Scientist: The surface our nanobody covers is a patch of helices and loops, mixing acidic side chains with histidines and aromatic rings. It belongs to a DUF2785 domain-containing protein from Bacillales.

The target is: MGTSKRKLSSDIKKILKQKPITQLNETAPELSKKILNPNHLSSSFDTEDTINESIKIITKHFITISSNGFKGKTKKELASDSITQQEFIEMILDQIENQAYINSEILEKSLKIVMCKFLEIEEFDVYSFAHHLFYEIIYQVLLGDLNDNIKDVFEDFNYDLIKKMVKNLTDQIMNDSVYEKVNLFIDRKLYLKDVLIHISKQTSNASFGEF

The starting binder is: QVQLVESGGGLVQPGGSLRLSCAASGFTFSSFDFYNMGWFRQAPGQGLEAVAAIFSSSGNTYYADSVKGRFTISRDNSKNTLYLQMNSLRAEDTAVYYCAAPLGPRQTSPGFFRYWGQGTLVTVSS

Structure prediction before any mutation:
């Protein structure tokens, strides 16, 4: 248990308590900025080398499966065969661990989620995969820091409502200007740190939406 | 094979209404949970403009400032159909309207969109 995680949780609860539940949306920009600070984002995204190597390995395997399938099944057949799908995803994750060494649990979870979704799609595009990966990591960071803290302060919220609220929040933060910078990062024209700083700046317009 | 097919365009007087439909085939909207479905338009001699988008997982929408309050995007996942209800139409709404879907998550720029329909012409004229 890290001291910075306990302090972040305490800070989140203080912000939540500043307004009554009917004005919860007024806290969204400050909450998002507190959670999506560059240091917290940096730890959640792991290292630039780990992200780049993960995307490289995944791209190779998704291109290969589109042509050759996997264990006698097409990509579409894997989408409906959970056992073989899991085998494919775990093989890729094992290769990433051997070559890039994933330290972030949020990154590993997000990679699994996005790979599952791309198995349902006939085409693979590395930029679109990266867009979804960055989106999913931000969603998981926000959900992980908000779920328990919102429930601790306000008894009437359940997990499904909080997930919808965090999805709304993520949608407003992760806009086209973010994806333009993700493209520059994939093209090796921008450092990961600079993308994460830009994401942190997008928190000013955050809202939980209607709940 | 993914196909998007628009319908509902036509000639309408200023102040009138039209409802555009976009039928998707070759994928389901559940596969689209991380795609935005959107409407774009291109007036003569202009570039593509994002008109509206809907995000399947959150239900959030995007509208261009020029259409806010007049246009409503919606979707019916059971029919794999996207709609654009256009009210209080103006001459400047005259354009070819395209249904589109990206491979990425919440996006509104046309450069992020992979799948495009053929377009349906909307003419707003006296």
């Amino acid at each position: 248990m890290g001291t910075s995680k306990r302090k972040l949780s305490s800070d989140i609860k203080k912000i939540l308590k500043q307004k009554p539940i009917t004005q919860l949306n007024e806290t969204a920009p400050e909450l998002s900025k507190k959670i999506l600070n560059p240091n917290h984002l940096s730890s959640s995204f792991d290292t630039e080398d780990t992200i780049n190597e993960s995307i490289k390995i995944i791209t190779k395997h998704f291109i290969t499966i589109s042509s050759n399938g996997f264990k006698g099944k097409t990509k579409k057949e894997l989408a409906s065969d959970s056992i073989t799908q899991q085998e494919f995803i775990e093989m890729i994750l094992d290769q990433i661990e051997n070559q890039a060494y994933i330290n972030s649990e949020i990154l590993e979870k997000s990679l699994k989620i996005v790979m599952c979704k791309f198995l349902e799609i006939e085409e693979f595009d590395v930029y679109s995969f990266a867009h979804h990966l960055f989106y999913e990591i931000i969603y998981q960071v926000l959900l992980g820091d908000l779920n328990d803290n919102i429930k601790d302060v306000f008894e009437d919220f359940n997990y499904d409502l909080i997930k919808k609220m965090v999805k709304n929040l993520t949608d407003q933060i992760m806009n086209d200007s973010v994806y333009e910078k993700v493209n520059l990062f994939i093209d090796r024209k921008l450092y990961l740190k600079d993308v994460l700083i830009h994401i942190s700046k997008q928190t000013s317009n955050a809202s939980f939406g209607e709940f | 094979q993914v196909q998007l097919v628009e319908s509902g365009g036509g000639l309408v007087q200023p102040g009138g209404s039209l409802r555009l439909s976009c039928a998707a085939s070759g994928f389901t909207f559940s596969s689209f949970d991380f795609y935005n479905m959107g409407w774009f338009r291109q007036a003569p001699g202009q570039g593509l403009e994002a008109v509206a988008a809907i995000f399947s997982s959150s239900g959030n929408t995007y509208y261009a400032d020029s259409v806010k309050g007049r246009f409503t995007i919606s979707r019916d996942n059971s029919k794999n159909t996207l709609y654009l209800q256009m009210n209080s139409l103006r001459a400047e709404d005259t354009a070819v309207y395209y249904c589109a879907a990206p491979l990425g998550p919440r996006q509104t720029s046309p450069g992020f969109f992979r799948y495009w329909g053929q377009g349906t012409l909307v003419t707003v004229s006296s």

Colleague: Every structure and outcome here is computed, with nothing measured at the bench. Numbering runs sequentially along each chain, without an antibody scheme. Each round mutates the baseline, the best design so far, and only an improvement replaces it.

Scientist: Binder P105, in CDR3, rests against target H131, H132, Y135 and Y179. Were the binder to carry P to F at position 105, how would it fare?

Colleague: Likely far worse than the baseline, with no reliable placement on the target. Proline's compact ring probably fits among those side chains and shapes the loop in a way phenylalanine cannot.

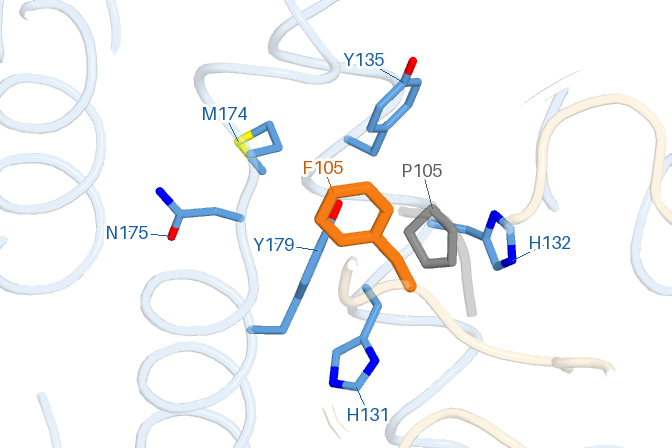
P to F at position 105, overlaid on the earlier pose, with the old side chain gray, the new one orange, and target residues including H131, H132, Y135 and Y179 blue. Only one of the repeated predictions is pictured each time, with dashes for its possible hydrogen bonds; the text goes by what most predictions agree on, which may be fewer bonds.

Scientist: In CDR1, binder S30 only grazes target E120. Is the variant with S to N at position 30 going to bind worse?

Colleague: No, it is predicted to bind better, and becomes the baseline. N30 makes no lasting contact with the target, so the contacts leave this gain unexplained.

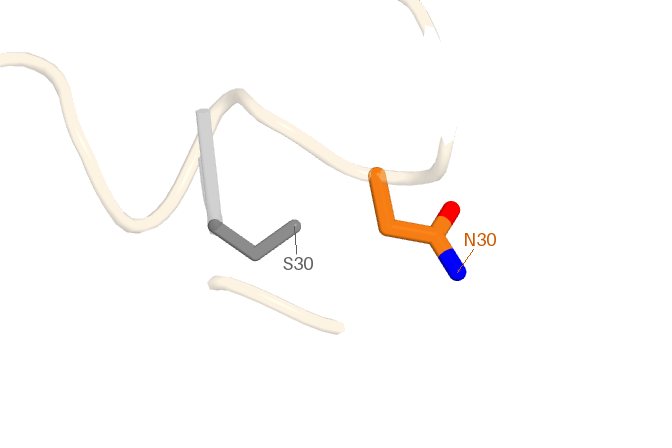
S to N at position 30, with the old binder overlaid on the new pose and no target residue near enough to draw.

Scientist: This round combines T to N at position 28 and F to G at position 29 in CDR1 with R to N at position 106 and Y to L at position 115 in CDR3. T28 brushes target E120 and E122, and F29 brushes target A79 and S80. R106 lies against target D171 and hydrogen-bonds to its backbone, while Y115 bonds to target E123. Harmful or helpful?

Colleague: Helpful, by prediction, and all four enter the baseline. Binder N28 meets target K76 and E122, hydrogen-bonding to the latter. N106 keeps the D171 contacts and adds bonds to target Y179 and the M174 backbone. G29 has no stable contact, and L115 hardly reaches E123. Binder V2, S31 and Y35 also gain contacts with target E122. The added hydrogen bonds may explain the gain, but this round isolates no single mutation.

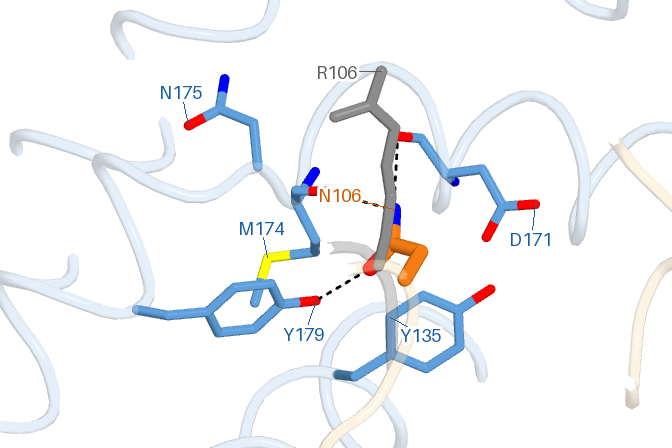
R to N at position 106, with target Y135, D171, M174 and Y179.

Scientist: Now take N to S at position 28, S to G at position 58, G to I at position 104 and Q to A at position 107. N28 holds target K76 and E122, and S58, in CDR2, bonds to target D171. In CDR3, G104 makes a backbone hydrogen bond to target H132, while Q107 bonds to target H131 and leans on Y179. True or false: this set strengthens binding.

Colleague: False; predicted binding gets much weaker, and no convincing complex forms. Trimming three polar side chains while adding bulk at a glycine could hurt in several ways, which cannot be separated here.

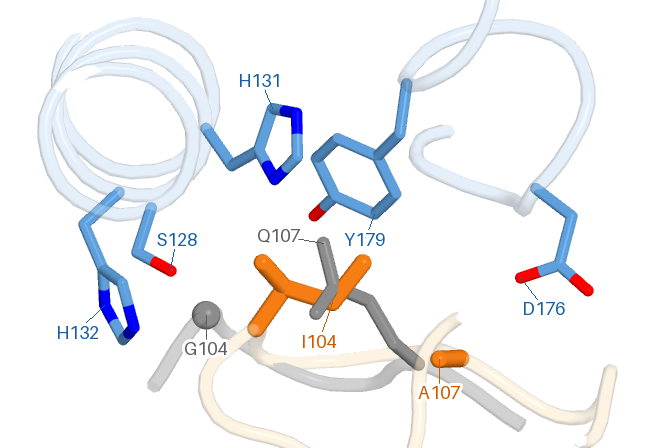
G to I at position 104 and Q to A at position 107, with target S128, H131, H132, D176 and Y179.

Scientist: Binder F112, in CDR3, sits against target H131, D176 and Y179. With F to Y at position 112, does the binder hold on more tightly?

Colleague: Seemingly not; its modelled grip loosens greatly. Y112 keeps target H131 and D176 and bonds to the E180 backbone, but leaves Y179. Binder V2 and N28 lose contacts with target E122, although S58, N106 and S109 gain others. Accommodating the hydroxyl may shift the binder at a cost the new bond cannot repay.

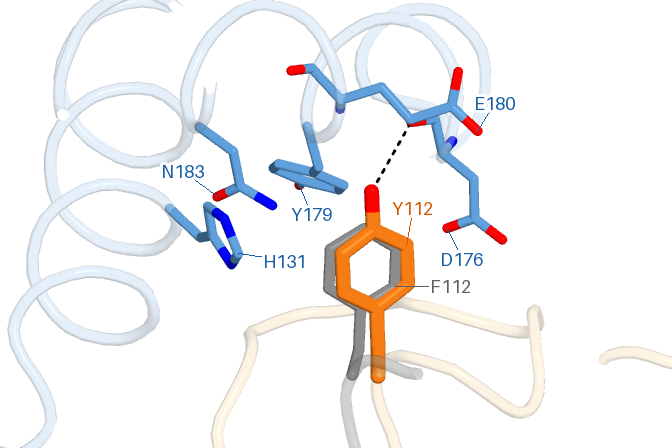
F to Y at position 112, with target H131, D176, Y179 and E180.

Scientist: Binder N28 touches target K76 and bonds to E122 through both backbone and side chain. How would N to S at position 28 fare alone?

Colleague: Likely worse than the baseline. Serine keeps K76 and one bond to E122, but loses the backbone bond and packing there. Binder Y35 also loses its E122 bond, while N106 gains target Y135. Asparagine seems better at organizing the contacts around that glutamate.

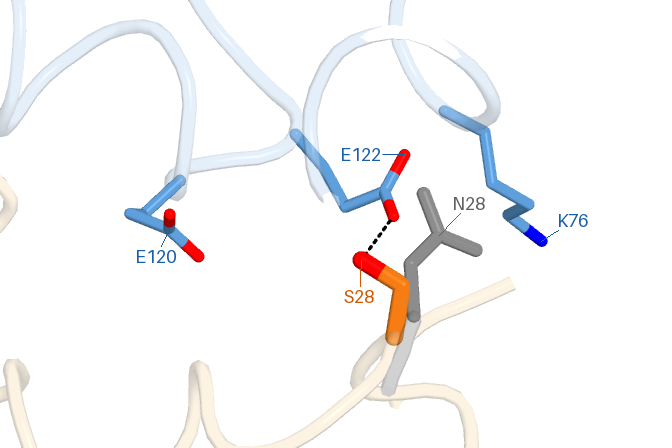
N to S at position 28, with target K76, E120 and E122.

Scientist: Binder F55, in CDR2, has no consistent target contact. Is the variant with F to S at position 55 going to bind worse?

Colleague: Yes, far worse in the prediction. Serine just skims target D171. Binder F34 and S57 gain contacts, but V2 loses its packing and N28 its bonds with target E122. The phenyl ring may support the binder's own loops, which would let it matter from a distance.

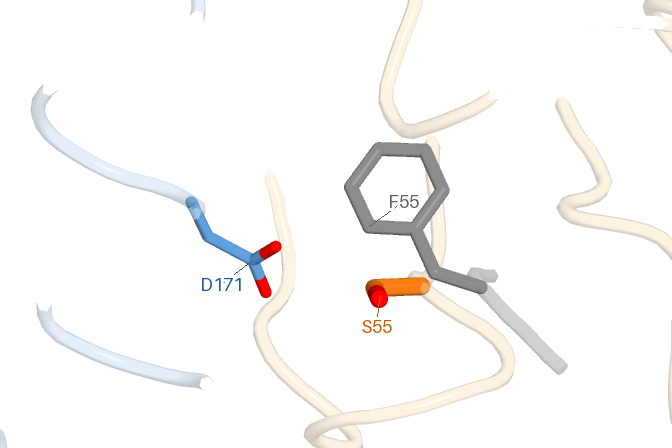
F to S at position 55, with target D171.

Scientist: Binder N106 bonds to target Y179 and the backbones of D171 and M174. Is N to Y at position 106 harmful or helpful?

Colleague: Very harmful, as computed, leaving no trustworthy pose. A large ring probably cannot reproduce the close bonds of a small amide.

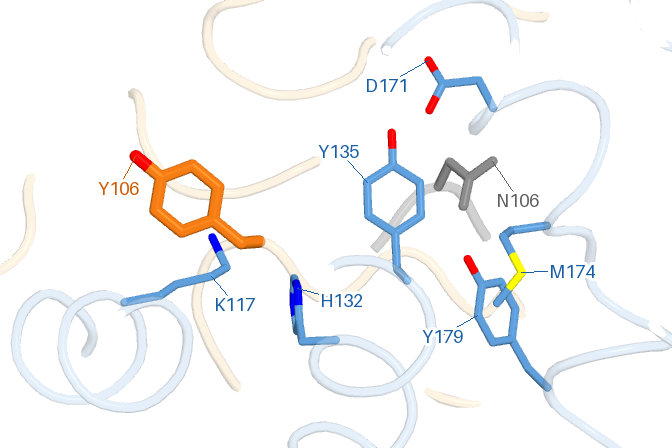
N to Y at position 106, overlaid on the earlier pose, with target Y135, D171, M174 and Y179.

Scientist: Binder Q107 bonds to target H131 and lies against Y179. True or false: Q to L at position 107 strengthens binding.

Colleague: False; binding is expected to weaken sharply, and the binder's placement becomes uncertain. Leucine offers packing but has no polar group for H131, which may be the problem.

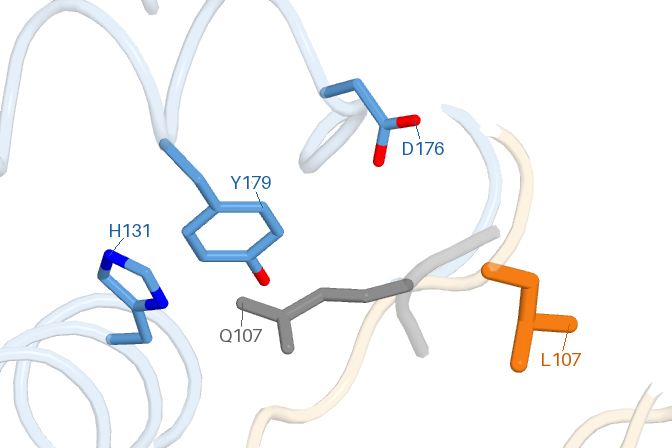
Q to L at position 107, with target H131, D176 and Y179.

Scientist: In this baseline, R114 of CDR3 forms a salt bridge with target D125. Does R to N at position 114 give a tighter hold?

Colleague: Seemingly not; the predicted hold is far looser, with no dependable pose. Short, neutral asparagine presumably lacks the reach and charge that suit this acidic loop.

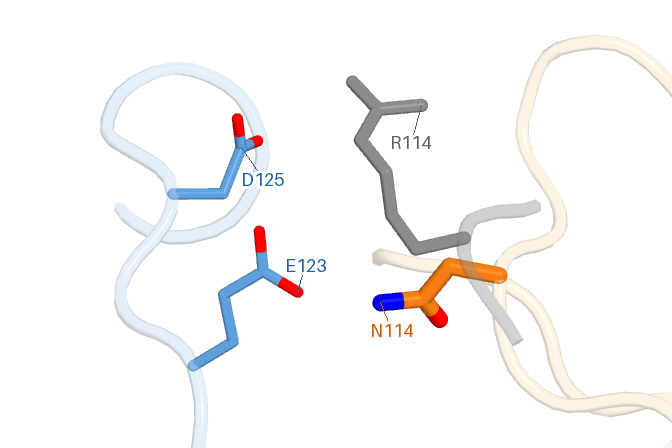
R to N at position 114, with target E123 and D125.

Scientist: Consider F to R at position 34, G to D at position 104, N to S at position 106 and F to R at position 112. F34, in CDR1, touches target E120, and G104 bonds to target H132. N106 bonds to target D171, M174 and Y179, and F112 rests on target H131, D176 and Y179. How would that binder fare?

Colleague: Likely far worse than the baseline, with no clear docking. Three new charges and two lost rings could disrupt the packing, though no single mutation can take the blame.

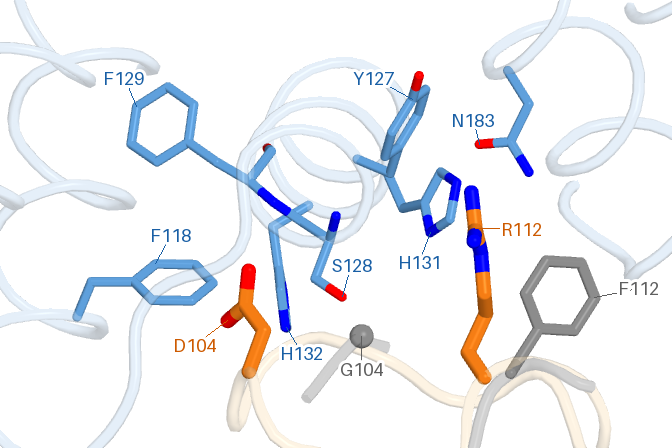
F to R at position 112 and G to D at position 104, overlaid on the earlier pose, with target F118, S128, H131 and H132.

Scientist: Binder S57, in CDR2, makes glancing contact with target K167. Is the variant with S to R at position 57 going to bind worse?

Colleague: Yes, much worse by prediction, and no reliable complex emerges. A long, positive side chain beside a lysine may bring both crowding and repulsion.

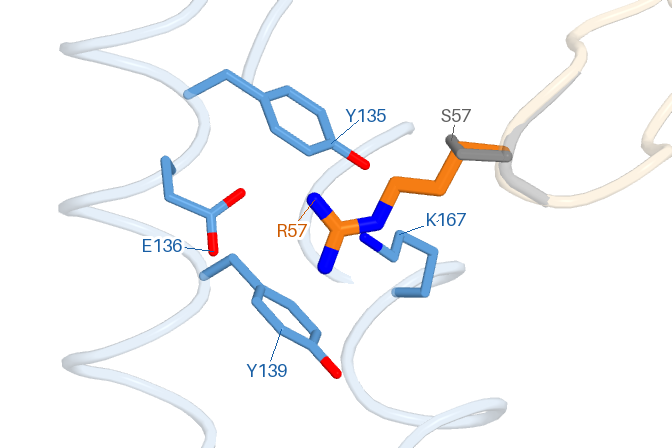
S to R at position 57, overlaid on the earlier pose, with target Y135, E136, Y139 and K167.

Scientist: Back to binder Q107, with its bond to target H131 and packing against Y179. Is Q to I at position 107 harmful or helpful?

Colleague: Strongly harmful in the model, which finds no settled arrangement. Like leucine, isoleucine has no side-chain hydrogen bond to offer, suggesting that hydrophobic packing alone is insufficient.

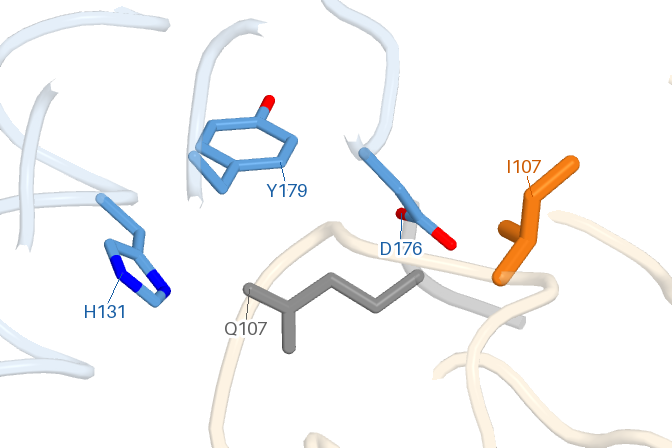
Q to I at position 107, with target H131, D176 and Y179.

Scientist: Binder N106 links target D171, M174 and Y179. True or false: N to R at position 106, restoring the starting residue, strengthens binding.

Colleague: False; computed binding gets far weaker, without a credible pose. This isolates asparagine's value in the baseline, probably its bonds to M174 and Y179. Arginine does contact D171 in the starting design, so its cost may depend on the other mutations.

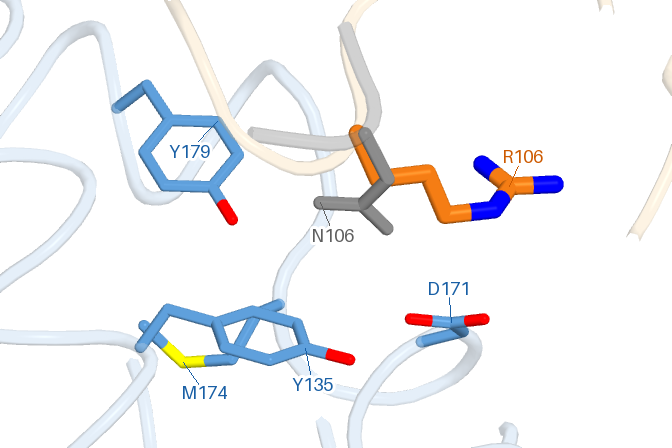
N to R at position 106, with target Y135, D171, M174 and Y179.

Scientist: Binder G104 bonds through its backbone to target H132. Does G to Y at position 104 tighten the grip?

Colleague: Seemingly not; the modelled grip loosens drastically, and the pose is unresolved. Every replacement here, alone or in a group, adds a side chain where the backbone probably needs to approach closely.

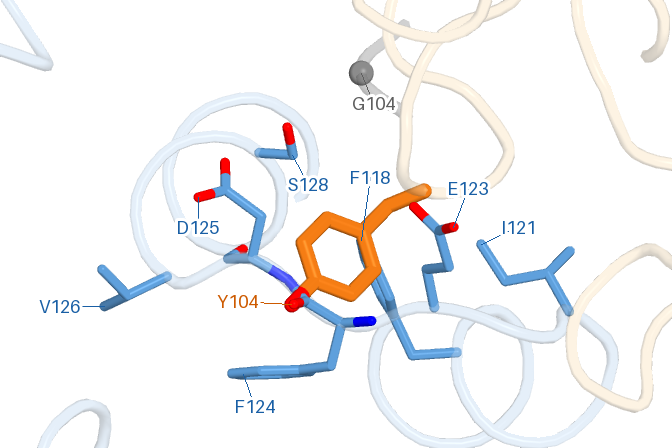
G to Y at position 104, overlaid on the earlier pose, with target F118, I121, E123 and S128.

Scientist: How would the binder fare with Q to Y at position 107, replacing the glutamine that contacts target H131 and Y179?

Colleague: Likely worse than the baseline, though less severely than with leucine or isoleucine. Tyrosine keeps the H131 bond and packs against both partners. Binder F34 gains packing, but V2, N28 and S31 each lose a contact with target E122. The retained bond may limit the damage, while the ring's bulk may displace CDR1.

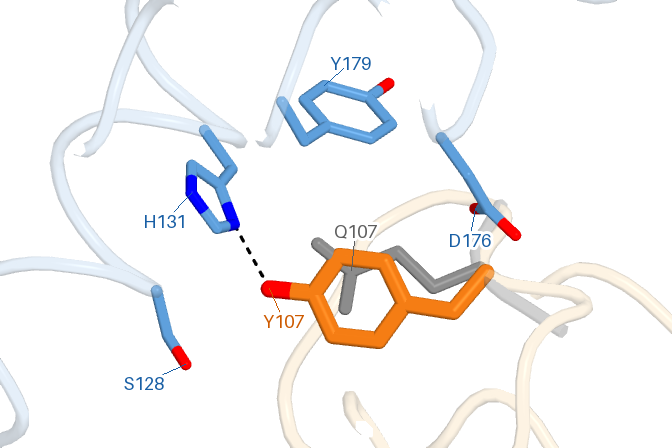
Q to Y at position 107, with target S128, H131, D176 and Y179.

Scientist: Binder F112 nestles against target H131, D176 and Y179. Is the variant with only F to R at position 112 going to bind worse?

Colleague: Yes, far worse as predicted, with no well-defined complex. Despite the nearby aspartate, this site appears to favor a plain nonpolar ring over either arginine or tyrosine.

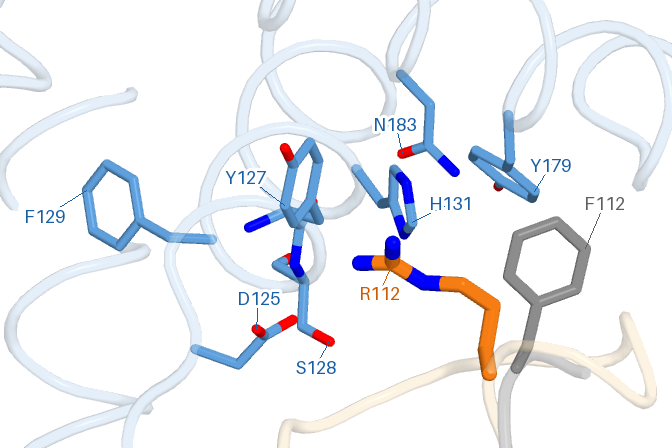
F to R at position 112, overlaid on the earlier pose, with target D125, H131, Y179 and N183.

Scientist: Binder L115 scarcely reaches target E123. Is L to Y at position 115, a return to the starting residue, harmful or helpful?

Colleague: Helpful, the prediction says, and it joins the baseline. Y115 packs against E123 and hydrogen-bonds to it, while binder N106 gains contact with target Y135. Tyrosine's hydroxyl likely suits the carboxylate, suggesting that the earlier group of mutations succeeds despite its leucine.

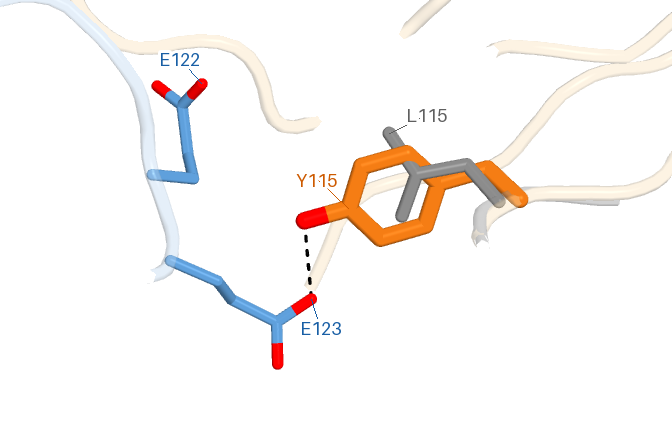
L to Y at position 115, with target E122 and E123.

Scientist: Which design comes out best overall?

Colleague: That baseline, predicted to bind far better than the start. It carries T to N at position 28, F to G at position 29, S to N at position 30 and R to N at position 106, though the glycine's contribution is never isolated.

Its sequence is: QVQLVESGGGLVQPGGSLRLSCAASGFNGNSFDFYNMGWFRQAPGQGLEAVAAIFSSSGNTYYADSVKGRFTISRDNSKNTLYLQMNSLRAEDTAVYYCAAPLGPNQTSPGFFRYWGQGTLVTVSS

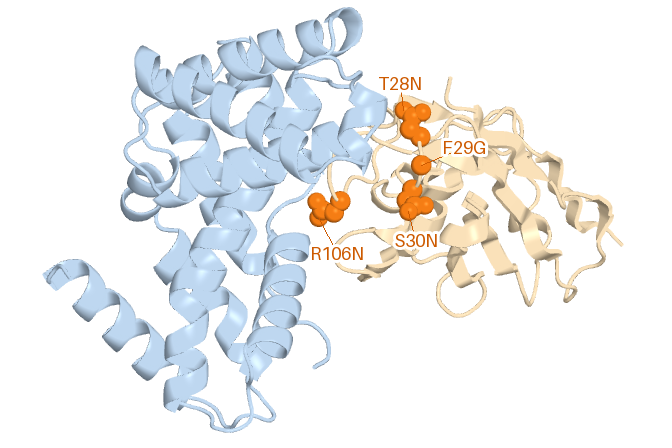
The whole final complex, with the target pale blue, the binder pale orange and the side chains that differ from the start as orange spheres.

Scientist: So what does this target want from a binder?

Colleague: The predictions favor a closely fitted CDR3 against target H131, H132, Y135 and Y179. That means glycine at binder position 104, proline at 105, a small amide at 106, a slim hydrogen-bonding glutamine at 107 and phenylalanine at 112. For the target's acidic loop, they favor binder N28 at E122, Y115 at E123, and positive R114, which pairs with E123 in the final model. Binder S58 and N60 bond to target D171, and binder T108 and S109 to target D176, though none is tested alone.

They also favor binder N30 and F55, despite their lack of steady target contact. They disfavor bulk at binder positions 104 to 106, purely hydrophobic side chains at 107, arginine at 57 or 112, and new contacts that come at the expense of the network around target E122.